# Shaping a minibinder interface for a DUF3558 family protein

The target is a DUF3558 family protein from a Demequina species.

Target sequence: MSKLALATRLGAAAAAALLLAGCTAAGGGAASSASPSADPTVSIVAQPDPNHPDPCELLTAADFEEWGGTPEMTDGRFIGSLSGDGRSICRWQPASDELSVPRIQVLLNWEYADIAEQRELSEGIGAKTEDIEIEGASSAYAAYGGRTIAMEVGDYFVQVSYTRPTSKAADVKRACAHFATLVASRLA

Starting binder sequence: MIKKIKFTPEQKELLKKLKKLYKKKNGDKKKIKFVLFEVDDDLQFLYDKYDEDEIIEIIEEFPD

Here is the predicted structure of the unmutated complex.
């Protein structure tokens, strides 16, 4: 179990300073918890951009349970190591370490989103794509047999993927389209 | 360091495709990052050890 342990210098330090410093003004010392950020080797986003939807709120455990094929999913996890620079990503999966277990991901992107260019990029590495219609999306296509759906919803490029190696491809395709439709309806 | 990763033939093929695409798009990191996310399951062996920018460096330096 690897967590990108977010010793967030930004969020944790600020929150801790506010909570800890509130009662010690009489002691006289500023809490000098200044963290000289000497090594910015990795940029990890601690939380979703508050000015845009949180992708982890666009699908819920109830949605997976209602579909009937994924009741074992945990709560969504914001993927800070892959978020930022105009994109935000959530992942749902069981607590298992195995890649063969079900996994659902939602990506939102509000910068550099051009769905036609994205489709060209996918095809550039060998994906075959198919036009589809998703209610609430102005444009959509499926890739990889339908386990990945990309769509444009309002100002967002959206990608929904569903990996389930133990299921038939047609079932995965139907599930992914269902979840993409839910995501599109909730981005309104 | 970075030198002990053994690649399967399928992994090598994917890395070559990603490198070709990256060069075709003039080294535009934002464009390649969309594709990296799309195939992140196939790249898990790299994501276990490297962040996304490091993976892009691996792709750029991968042999043709």
């Amino acid at each position: 179990m690897s967590k990108l342990a977010l010793a967030t210098r930004l969020g944790a330090a600020a929150a801790a300073a506010l909570l800890l410093a509130g009662c010690t003004a009489a002691g006289g010392g500023a809490a000098s918890s200044a963290s000289p950020s000497a090594d910015p080797t990795v940029s990890i986003v601690a939380q979703p951009d508050p000015n845009h939807p949180d992708p982890c709120e666009l699908l819920t455990a109830a949605d997976f349970e209602e579909w009937g094929g994924t009741p074992e999913m945990t709560d969504g996890r914001f993927i800070g190591s892959l978020s930022g620079d105009g994109r935000s990503i959530c992942r749902w999966q069981p607590a298992s370490d195995e890649l063969s277990v079900p996994r659902i991901q939602v990506l939102l992107n509000w910068e550099y989103a051009d769905i036609a260019e994205q489709r060209e990029l996918s095809e550039g590495i060998g994906a075959k794509t198919e036009d589809i219609e998703i209610e609430g999306a102005s444009s959509a296509y499926a890739a990889y047999g339908g386990r990945t759906i990309a769509m444009e919803v309002g100002d967002y490029f959206v990608q929904v993927s569903y990996t389930r190696p133990t299921s038939k491809a047609a079932d995965v395709k139907r599930a992914c389209a269902h979840f993409a439709t839910l995501v599109a309806s909730r981005l309104a | 360091m970075i030198k002990k990763i053994k690649f399967t033939p399928e992994q090598k093929e994917l890395l070559k495709k990603l490198k070709k695409l990256y060069k075709k798009k003039n080294g535009d990191k934002k464009k390649i990052k969309f594709v990296l996310f799309e195939v992140d399951d196939d790249l898990q062996f790299l994501y276990d050890k490297y962040d996304e920018d490091e993976i892009i460096e691996i792709i750029e330096e991968f042999p043709d």

All structures here are computed, so every effect on binding is a prediction rather than a measurement.

## The binder's second helix and its neighbours

Step 1 is p.Phe34Met, in the binder's second helix, where the phenylalanine ring rests against the target's Asn109, Gln118 and Phe157. Relative to the starting design, the mutation makes the predicted interaction stronger. Methionine keeps the target's Asn109 and Phe157 and trades Gln118 for Leu107 and Tyr112, so a flexible nonpolar chain may fit this patch better than a rigid ring. This design becomes the baseline, the best so far, on which further mutations are made.

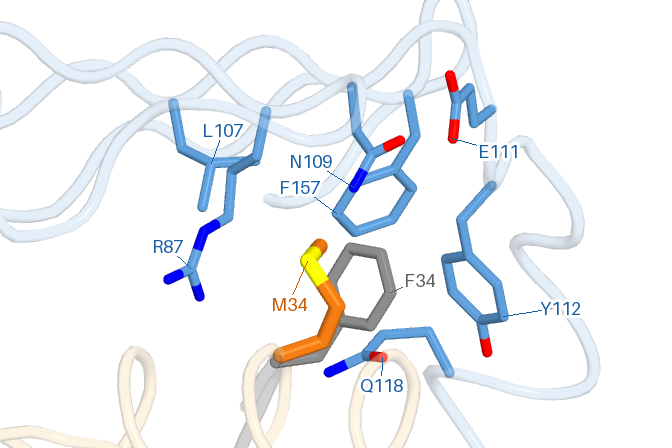
The p.Phe34Met site, with the old side chain in gray, the new one in orange, and target residues including Leu107, Asn109, Tyr112 and Phe157 in blue. Only one of the repeated predictions is pictured each time, with dashes for its possible hydrogen bonds; the description keeps to bonds found in a majority of the models.

Step 2 pairs p.Lys49Phe with p.Glu52Ala. Binder Lys49 has no lasting partner, while Glu52, in the third helix, touches the target's Leu82 and forms a salt bridge with its Arg87. For this pair, the predicted binding verdict is strongly unfavorable. The binder repositions, with Phe49 grazing target Pro40 and Ala52 making a backbone hydrogen bond to target Ser81. The lost salt bridge is a plausible cause, though the mutations are not separated.

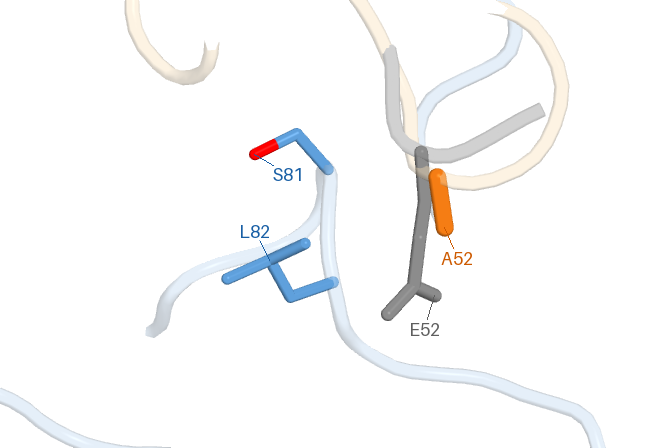
The p.Glu52Ala site near target Ser81 and Leu82, with the old binder overlaid on the new pose.

Step 3 combines p.Lys24Leu and p.Glu38Ala. Lys24, in the binder's first helix, only brushes target Glu120, whereas Glu38, in the second, hydrogen bonds to target Ser122 and Tyr144. The combination is expected to worsen binding greatly. The binder moves, Leu24 finds no partner, and Ala38 is left with faint contacts. Removing the hydrogen bonds probably matters, but either mutation could contribute.

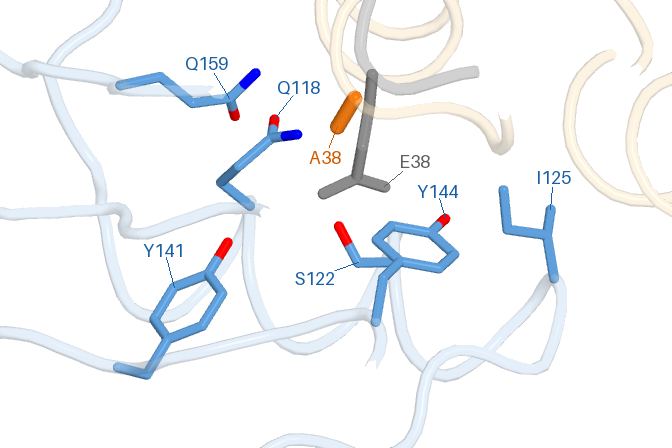
The p.Glu38Ala site with target Gln118, Ser122, Tyr144 and Gln159.

Step 4, p.Asp41Glu, lengthens a second-helix side chain that lies against target Thr163. Relative to the baseline, the modelled interaction is neither stronger nor weaker. Glutamate forms salt bridges with the target's Arg103 and Arg147 and a hydrogen bond with its Thr163. The cost of ordering a longer chain may offset these additions, and Asp41 stays.

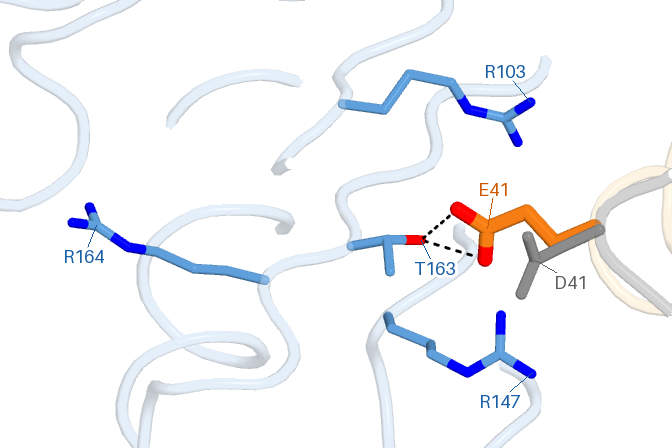
The p.Asp41Glu site among target Arg103, Arg147, Thr163 and Arg164.

## Around the target's Ser122 and Tyr144

Step 5 brings p.Glu38Val and p.Glu52Asp, replacing the glutamate bonded to target Ser122 and Tyr144 and the one beside target Leu82 and Arg87. Looking at the two together, the computed verdict is strongly unfavorable. In an altered pose, Asp52 still pairs with Arg87 but leaves Leu82. Val38 touches Ser122 and Tyr144 without hydrogen bonding, which may be the greater loss, although neither mutation is isolated.

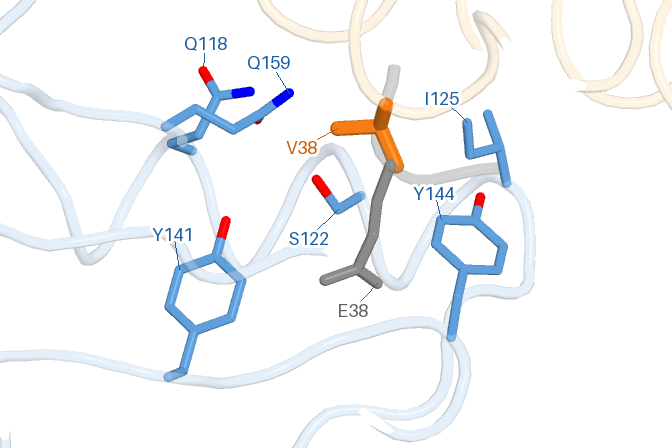
The p.Glu38Val site with target Ser122, Ile125 and Tyr144.

Step 6 is p.Glu38Asn alone, putting a shorter, neutral amide where the carboxylate meets target Ser122 and Tyr144. This swap is predicted to worsen binding sharply. Asn38 hydrogen bonds to target Gln159 and has a backbone-mediated bond to Tyr144, but loses Ser122. Nearby, binder Asp40 loses its links to target Arg103 and Gln105. Polarity alone seems insufficient at position 38.

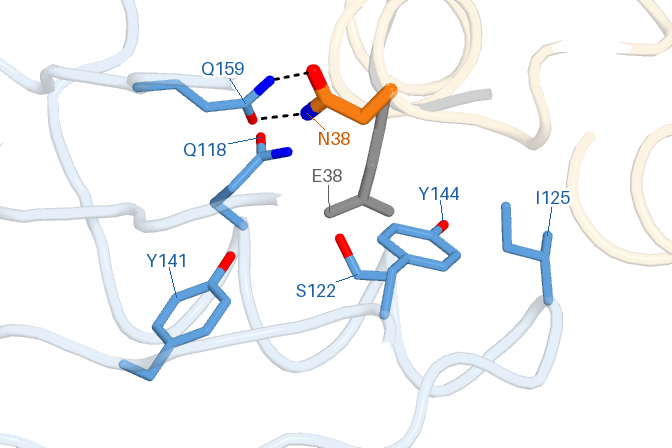
The p.Glu38Asn site with target Ser122, Tyr144 and Gln159.

Step 7, p.Glu38Lys, reverses the charge facing the same target residues, Ser122 and Tyr144. Compared with the baseline, it makes the predicted interaction much weaker. Lysine hydrogen bonds to target Gln118 and Gln159, but the binder is displaced and the bond to Ser122 disappears. A likely reason is that glutamate accepts hydrogen bonds from the target's hydroxyl groups, whereas a charged lysine side chain can only donate them.

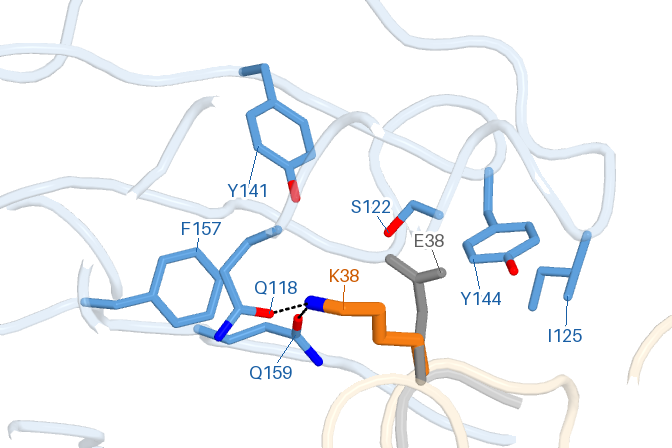
The p.Glu38Lys site with target Gln118, Ser122, Tyr144 and Gln159.

## The target's strands and the Leu82 loop

Step 8 joins p.Asp40Glu and p.Lys49Asp. Binder Asp40 has a salt bridge to target Arg103 and a hydrogen bond to target Gln105, while Lys49 has no regular contact. Here the predicted binding verdict is favorable. Glu40 pairs with target Arg91 instead, and Asp49 remains unengaged. Longer reach at position 40 may help, as may extra negative charge near an arginine-rich surface, but the credit cannot be divided. Both mutations join Met34 in the baseline.

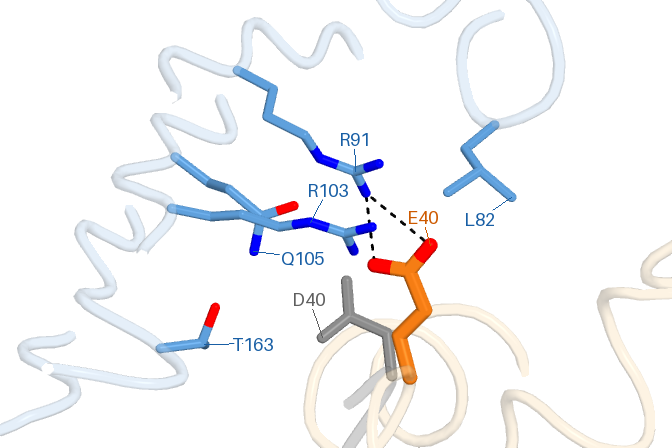
The p.Asp40Glu site with target Arg91, Arg103 and Gln105.

Step 9 changes adjacent residues through p.Phe37Ile and p.Glu38Tyr. Phe37 lies across the target's Leu82, Ile89, Gln105, Leu107 and Gln159, and Glu38 now hydrogen bonds to its Gln118, Ser122 and Tyr144. Together the mutations are expected to worsen binding greatly. The binder settles differently, with Ile37 against target Arg87 and Tyr38 turned toward target Arg87, Leu107, Asn109 and Gln118. The bulky ring may not fit the polar site that glutamate fills.

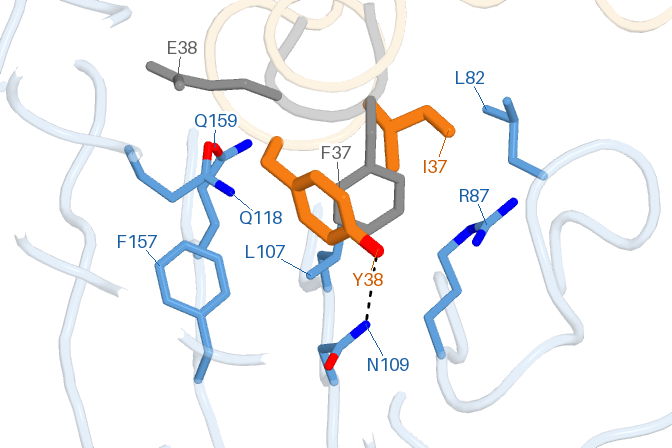
The p.Phe37Ile and p.Glu38Tyr sites near target Arg87, Leu107 and Asn109, with the old binder overlaid on the new pose.

Step 10 makes p.Leu18Phe and p.Glu52Arg. Leu18, in the first helix, skims target Ile125, and Glu52 holds target Leu82 and Arg87. Relative to the baseline, the modelled interaction becomes much weaker. Phe18 sits more fully against Ile125, and Arg52 keeps Leu82 and bonds to the backbone of target Ser81. However, it also places a positive charge beside Arg87, so repulsion is a reasonable suspect.

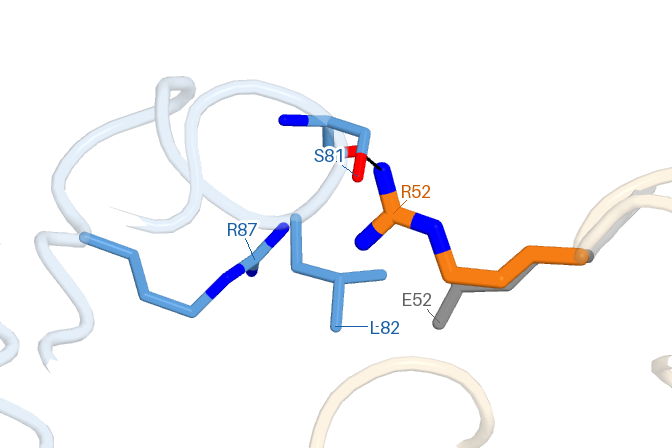
The p.Glu52Arg site near target Ser81, Leu82 and Arg87, with the old binder overlaid on the new pose.

Step 11 is p.Glu52Leu by itself, removing the charge from the residue that meets target Leu82 and Arg87. Looking at this mutation, the predicted verdict is strongly unfavorable. Leucine preserves the Leu82 contact but cannot form the salt bridge. The binder slips, and its Lys33 loses a backbone hydrogen bond to Arg87 while bringing its own positive charge close. The acid at position 52 appears to help hold this region in place.

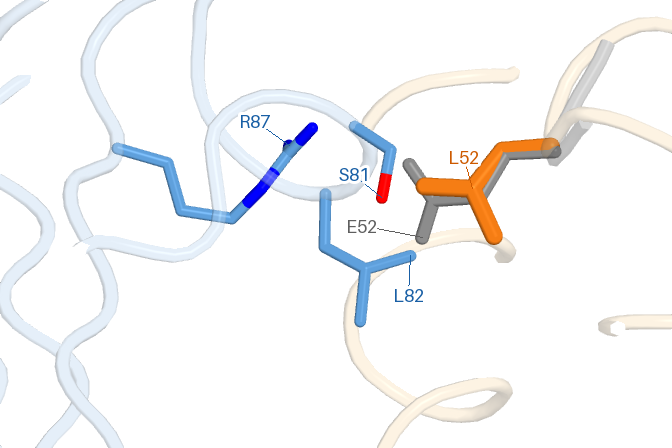
The p.Glu52Leu site near target Leu82 and Arg87, with the old binder overlaid on the new pose.

Step 12 isolates p.Phe37Ile, replacing the ring that spans target Leu82, Ile89, Gln105, Leu107 and Gln159. In the predictions, this tends to leave binding alone. Despite some movement of the binder, isoleucine retains the nonpolar partners Leu82, Ile89 and Leu107, which may be the ones that count. This also points to p.Glu38Tyr as the likelier problem in step 9. The baseline keeps Phe37.

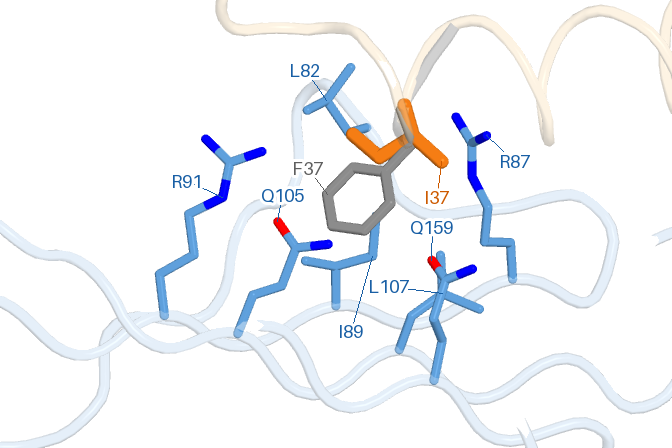
The p.Phe37Ile site with target Leu82, Ile89, Gln105 and Leu107.

## Along the length of the second helix

Step 13 combines p.Gly27Val and p.Asp41Glu. Gly27, in the loop before the binder's second helix, has no persistent contact, while Asp41 now forms a salt bridge with target Arg164. Against the baseline, the pair makes the predicted interaction weaker. As the binder moves, Val27 brushes target Leu121 and Glu41 switches to target Arg147 and Thr163. Valine may strain a loop suited to glycine, but p.Asp41Glu was neutral only on an earlier baseline and cannot be cleared.

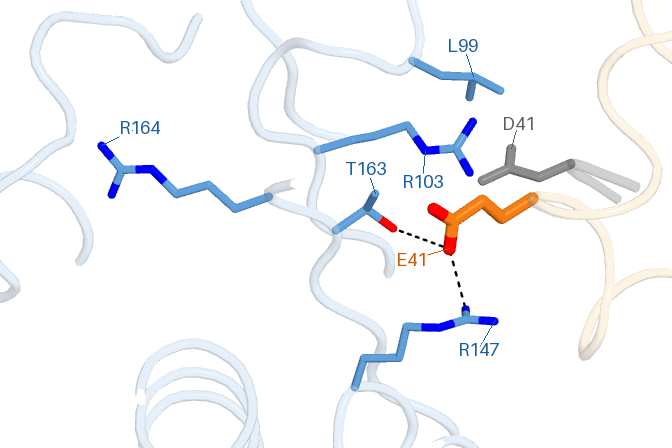
The p.Asp41Glu site with target Arg147, Thr163 and Arg164.

Step 14, p.Tyr47Phe, removes the hydroxyl from a binder ring that lightly touches target Leu82. The computed binding verdict is neutral. Phe47 makes fuller contact with Leu82, while other contacts come and go, including the loss of a salt bridge from binder Lys30 to target Glu111. The hydroxyl seems dispensable, but without a gain Tyr47 stays.

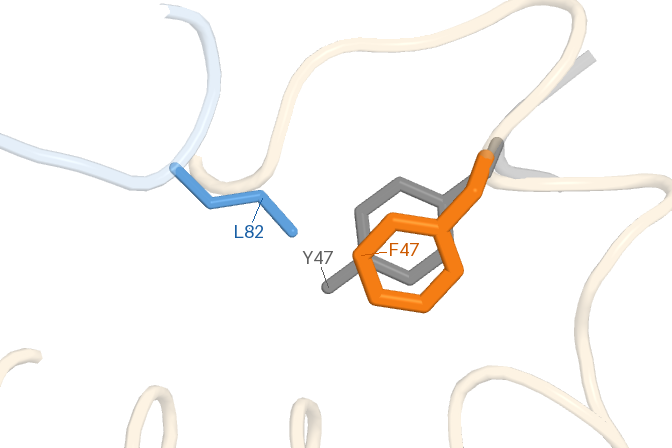
The p.Tyr47Phe site beside target Leu82.

Step 15 applies p.Glu38Ala alone, cutting back the side chain that bonds to target Gln118, Ser122 and Tyr144. Considered by itself, it is predicted to worsen binding greatly. Alanine hardly reaches the site, and new links from binder Glu40 to target Gln105 and binder Asp41 to target Arg147 do not compensate. The result supports the idea that glutamate's hydrogen bonds anchor this helix.

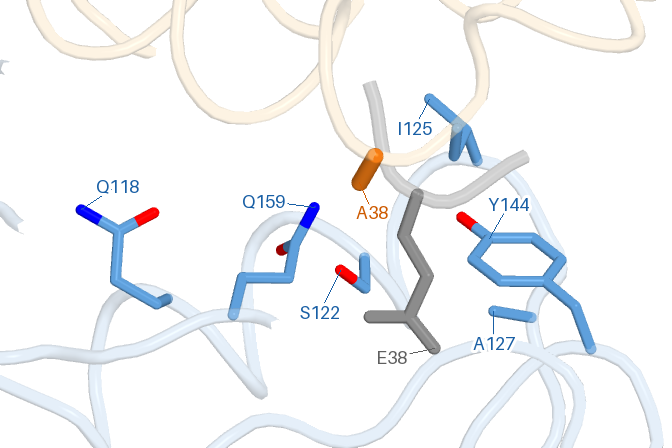
The p.Glu38Ala site with target Gln118, Ser122 and Tyr144.

Step 16 pairs p.Asp41Glu with p.Glu52Leu, changing the residues that bridge to target Arg164 and Arg87, respectively. Relative to the baseline, the expected interaction is much weaker. In the rearranged complex Glu41 pairs with target Arg147, Leu52 keeps only target Leu82, and binder Lys33 again approaches the like-charged Arg87. Since p.Glu52Leu alone causes a large drop, it probably accounts for much of this one.

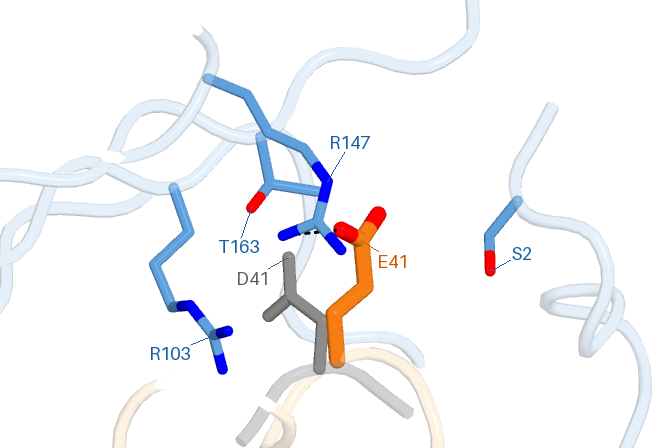
The p.Asp41Glu site near target Arg103, Arg147 and Thr163, with the old binder overlaid on the new pose.

## The target helix from Glu117 to Ile125

Step 17 introduces p.Lys25Gln and p.Tyr47Val. Lys25, in the first helix, lies against the target's Leu121 and forms salt bridges with its Glu117 and Glu120, while Tyr47 grazes target Leu82. For these two, the predicted verdict is strongly unfavorable. The binder changes position, with Gln25 keeping only Leu121 and Val47 touching Leu82. Losing a positive charge beside two acids could explain the drop, though removing the ring may also matter.

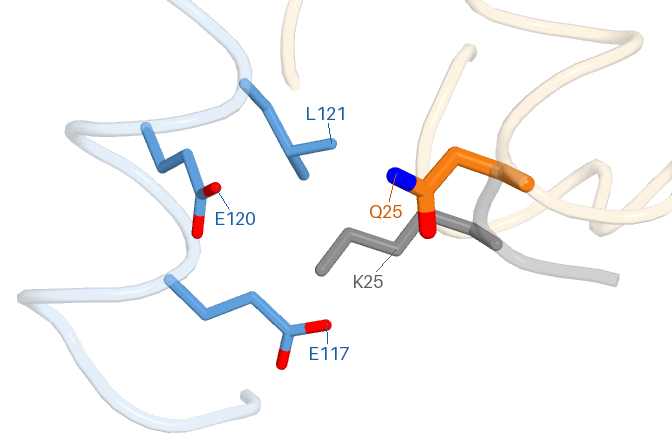
The p.Lys25Gln site with target Glu117, Glu120 and Leu121.

Step 18 combines p.Lys24His and p.Val35Tyr. Binder Lys24 now bridges to target Glu120, and Val35 nestles against target Leu121 and Ile125. This combination is expected to worsen binding sharply. His24 keeps only a faint contact with Glu120. Tyr35 retains valine's partners and extends to target Ser122, against which binder Glu38 no longer rests. The ring may crowd that glutamate, but its effect cannot be separated from the lost salt bridge.

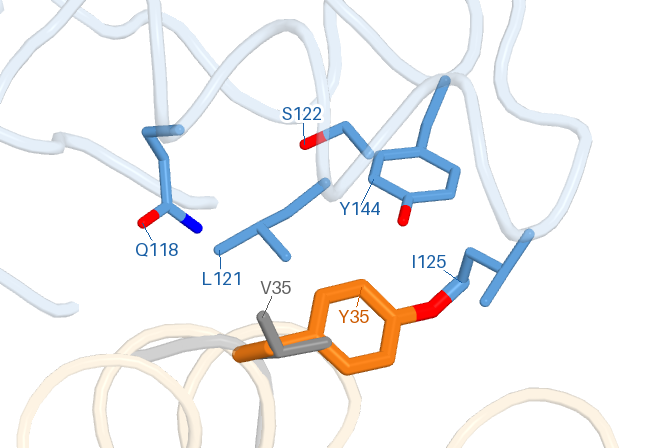
The p.Val35Tyr site with target Leu121, Ser122 and Ile125.

## The interface as a whole

The best design is the one from step 8, carrying p.Phe34Met, p.Asp40Glu and p.Lys49Asp. It is predicted to bind far better than the starting design, and its interface is modelled with confidence.

Final binder sequence: MIKKIKFTPEQKELLKKLKKLYKKKNGDKKKIKMVLFEVEDDLQFLYDDYDEDEIIEIIEEFPD

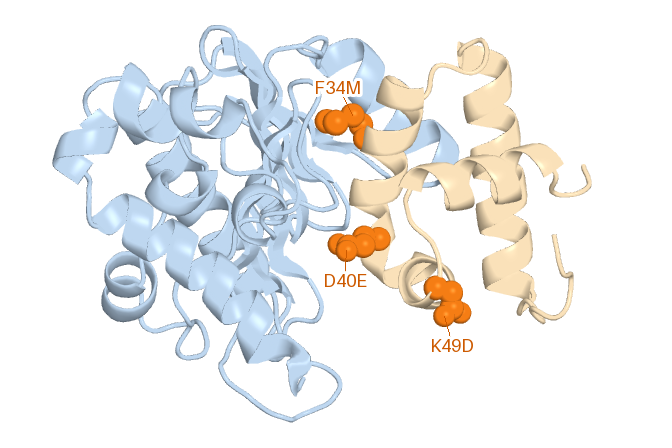
The final complex, with the target in pale blue, the binder in pale orange and the side chains that differ from the start as orange spheres.

The predictions most consistently favor glutamate at binder position 38, where it has the reach to hydrogen bond with the target's Gln118, Ser122 and Tyr144. Alanine, asparagine and lysine each fare far worse alone, as do valine and tyrosine in combinations. Glutamate is also favored at position 52, where it both touches target Leu82 and pairs with target Arg87.

Nonpolar contact comes largely from the second helix. The predictions prefer methionine to phenylalanine at position 34 and accept either phenylalanine or isoleucine at 37, over target Ile89 and Leu107. With less certainty, because the evidence comes from paired mutations, they favor a compact valine at 35, lysines at 24 and 25 facing the acidic patch of target Glu117 and Glu120, and Glu40 near target Arg91 together with Asp49.

The changes to avoid are replacing Glu38, removing or reversing the charge at 52, and probably adding bulk at 35. Extra contacts alone do not ensure better predicted binding, as the added salt bridges at position 41 show.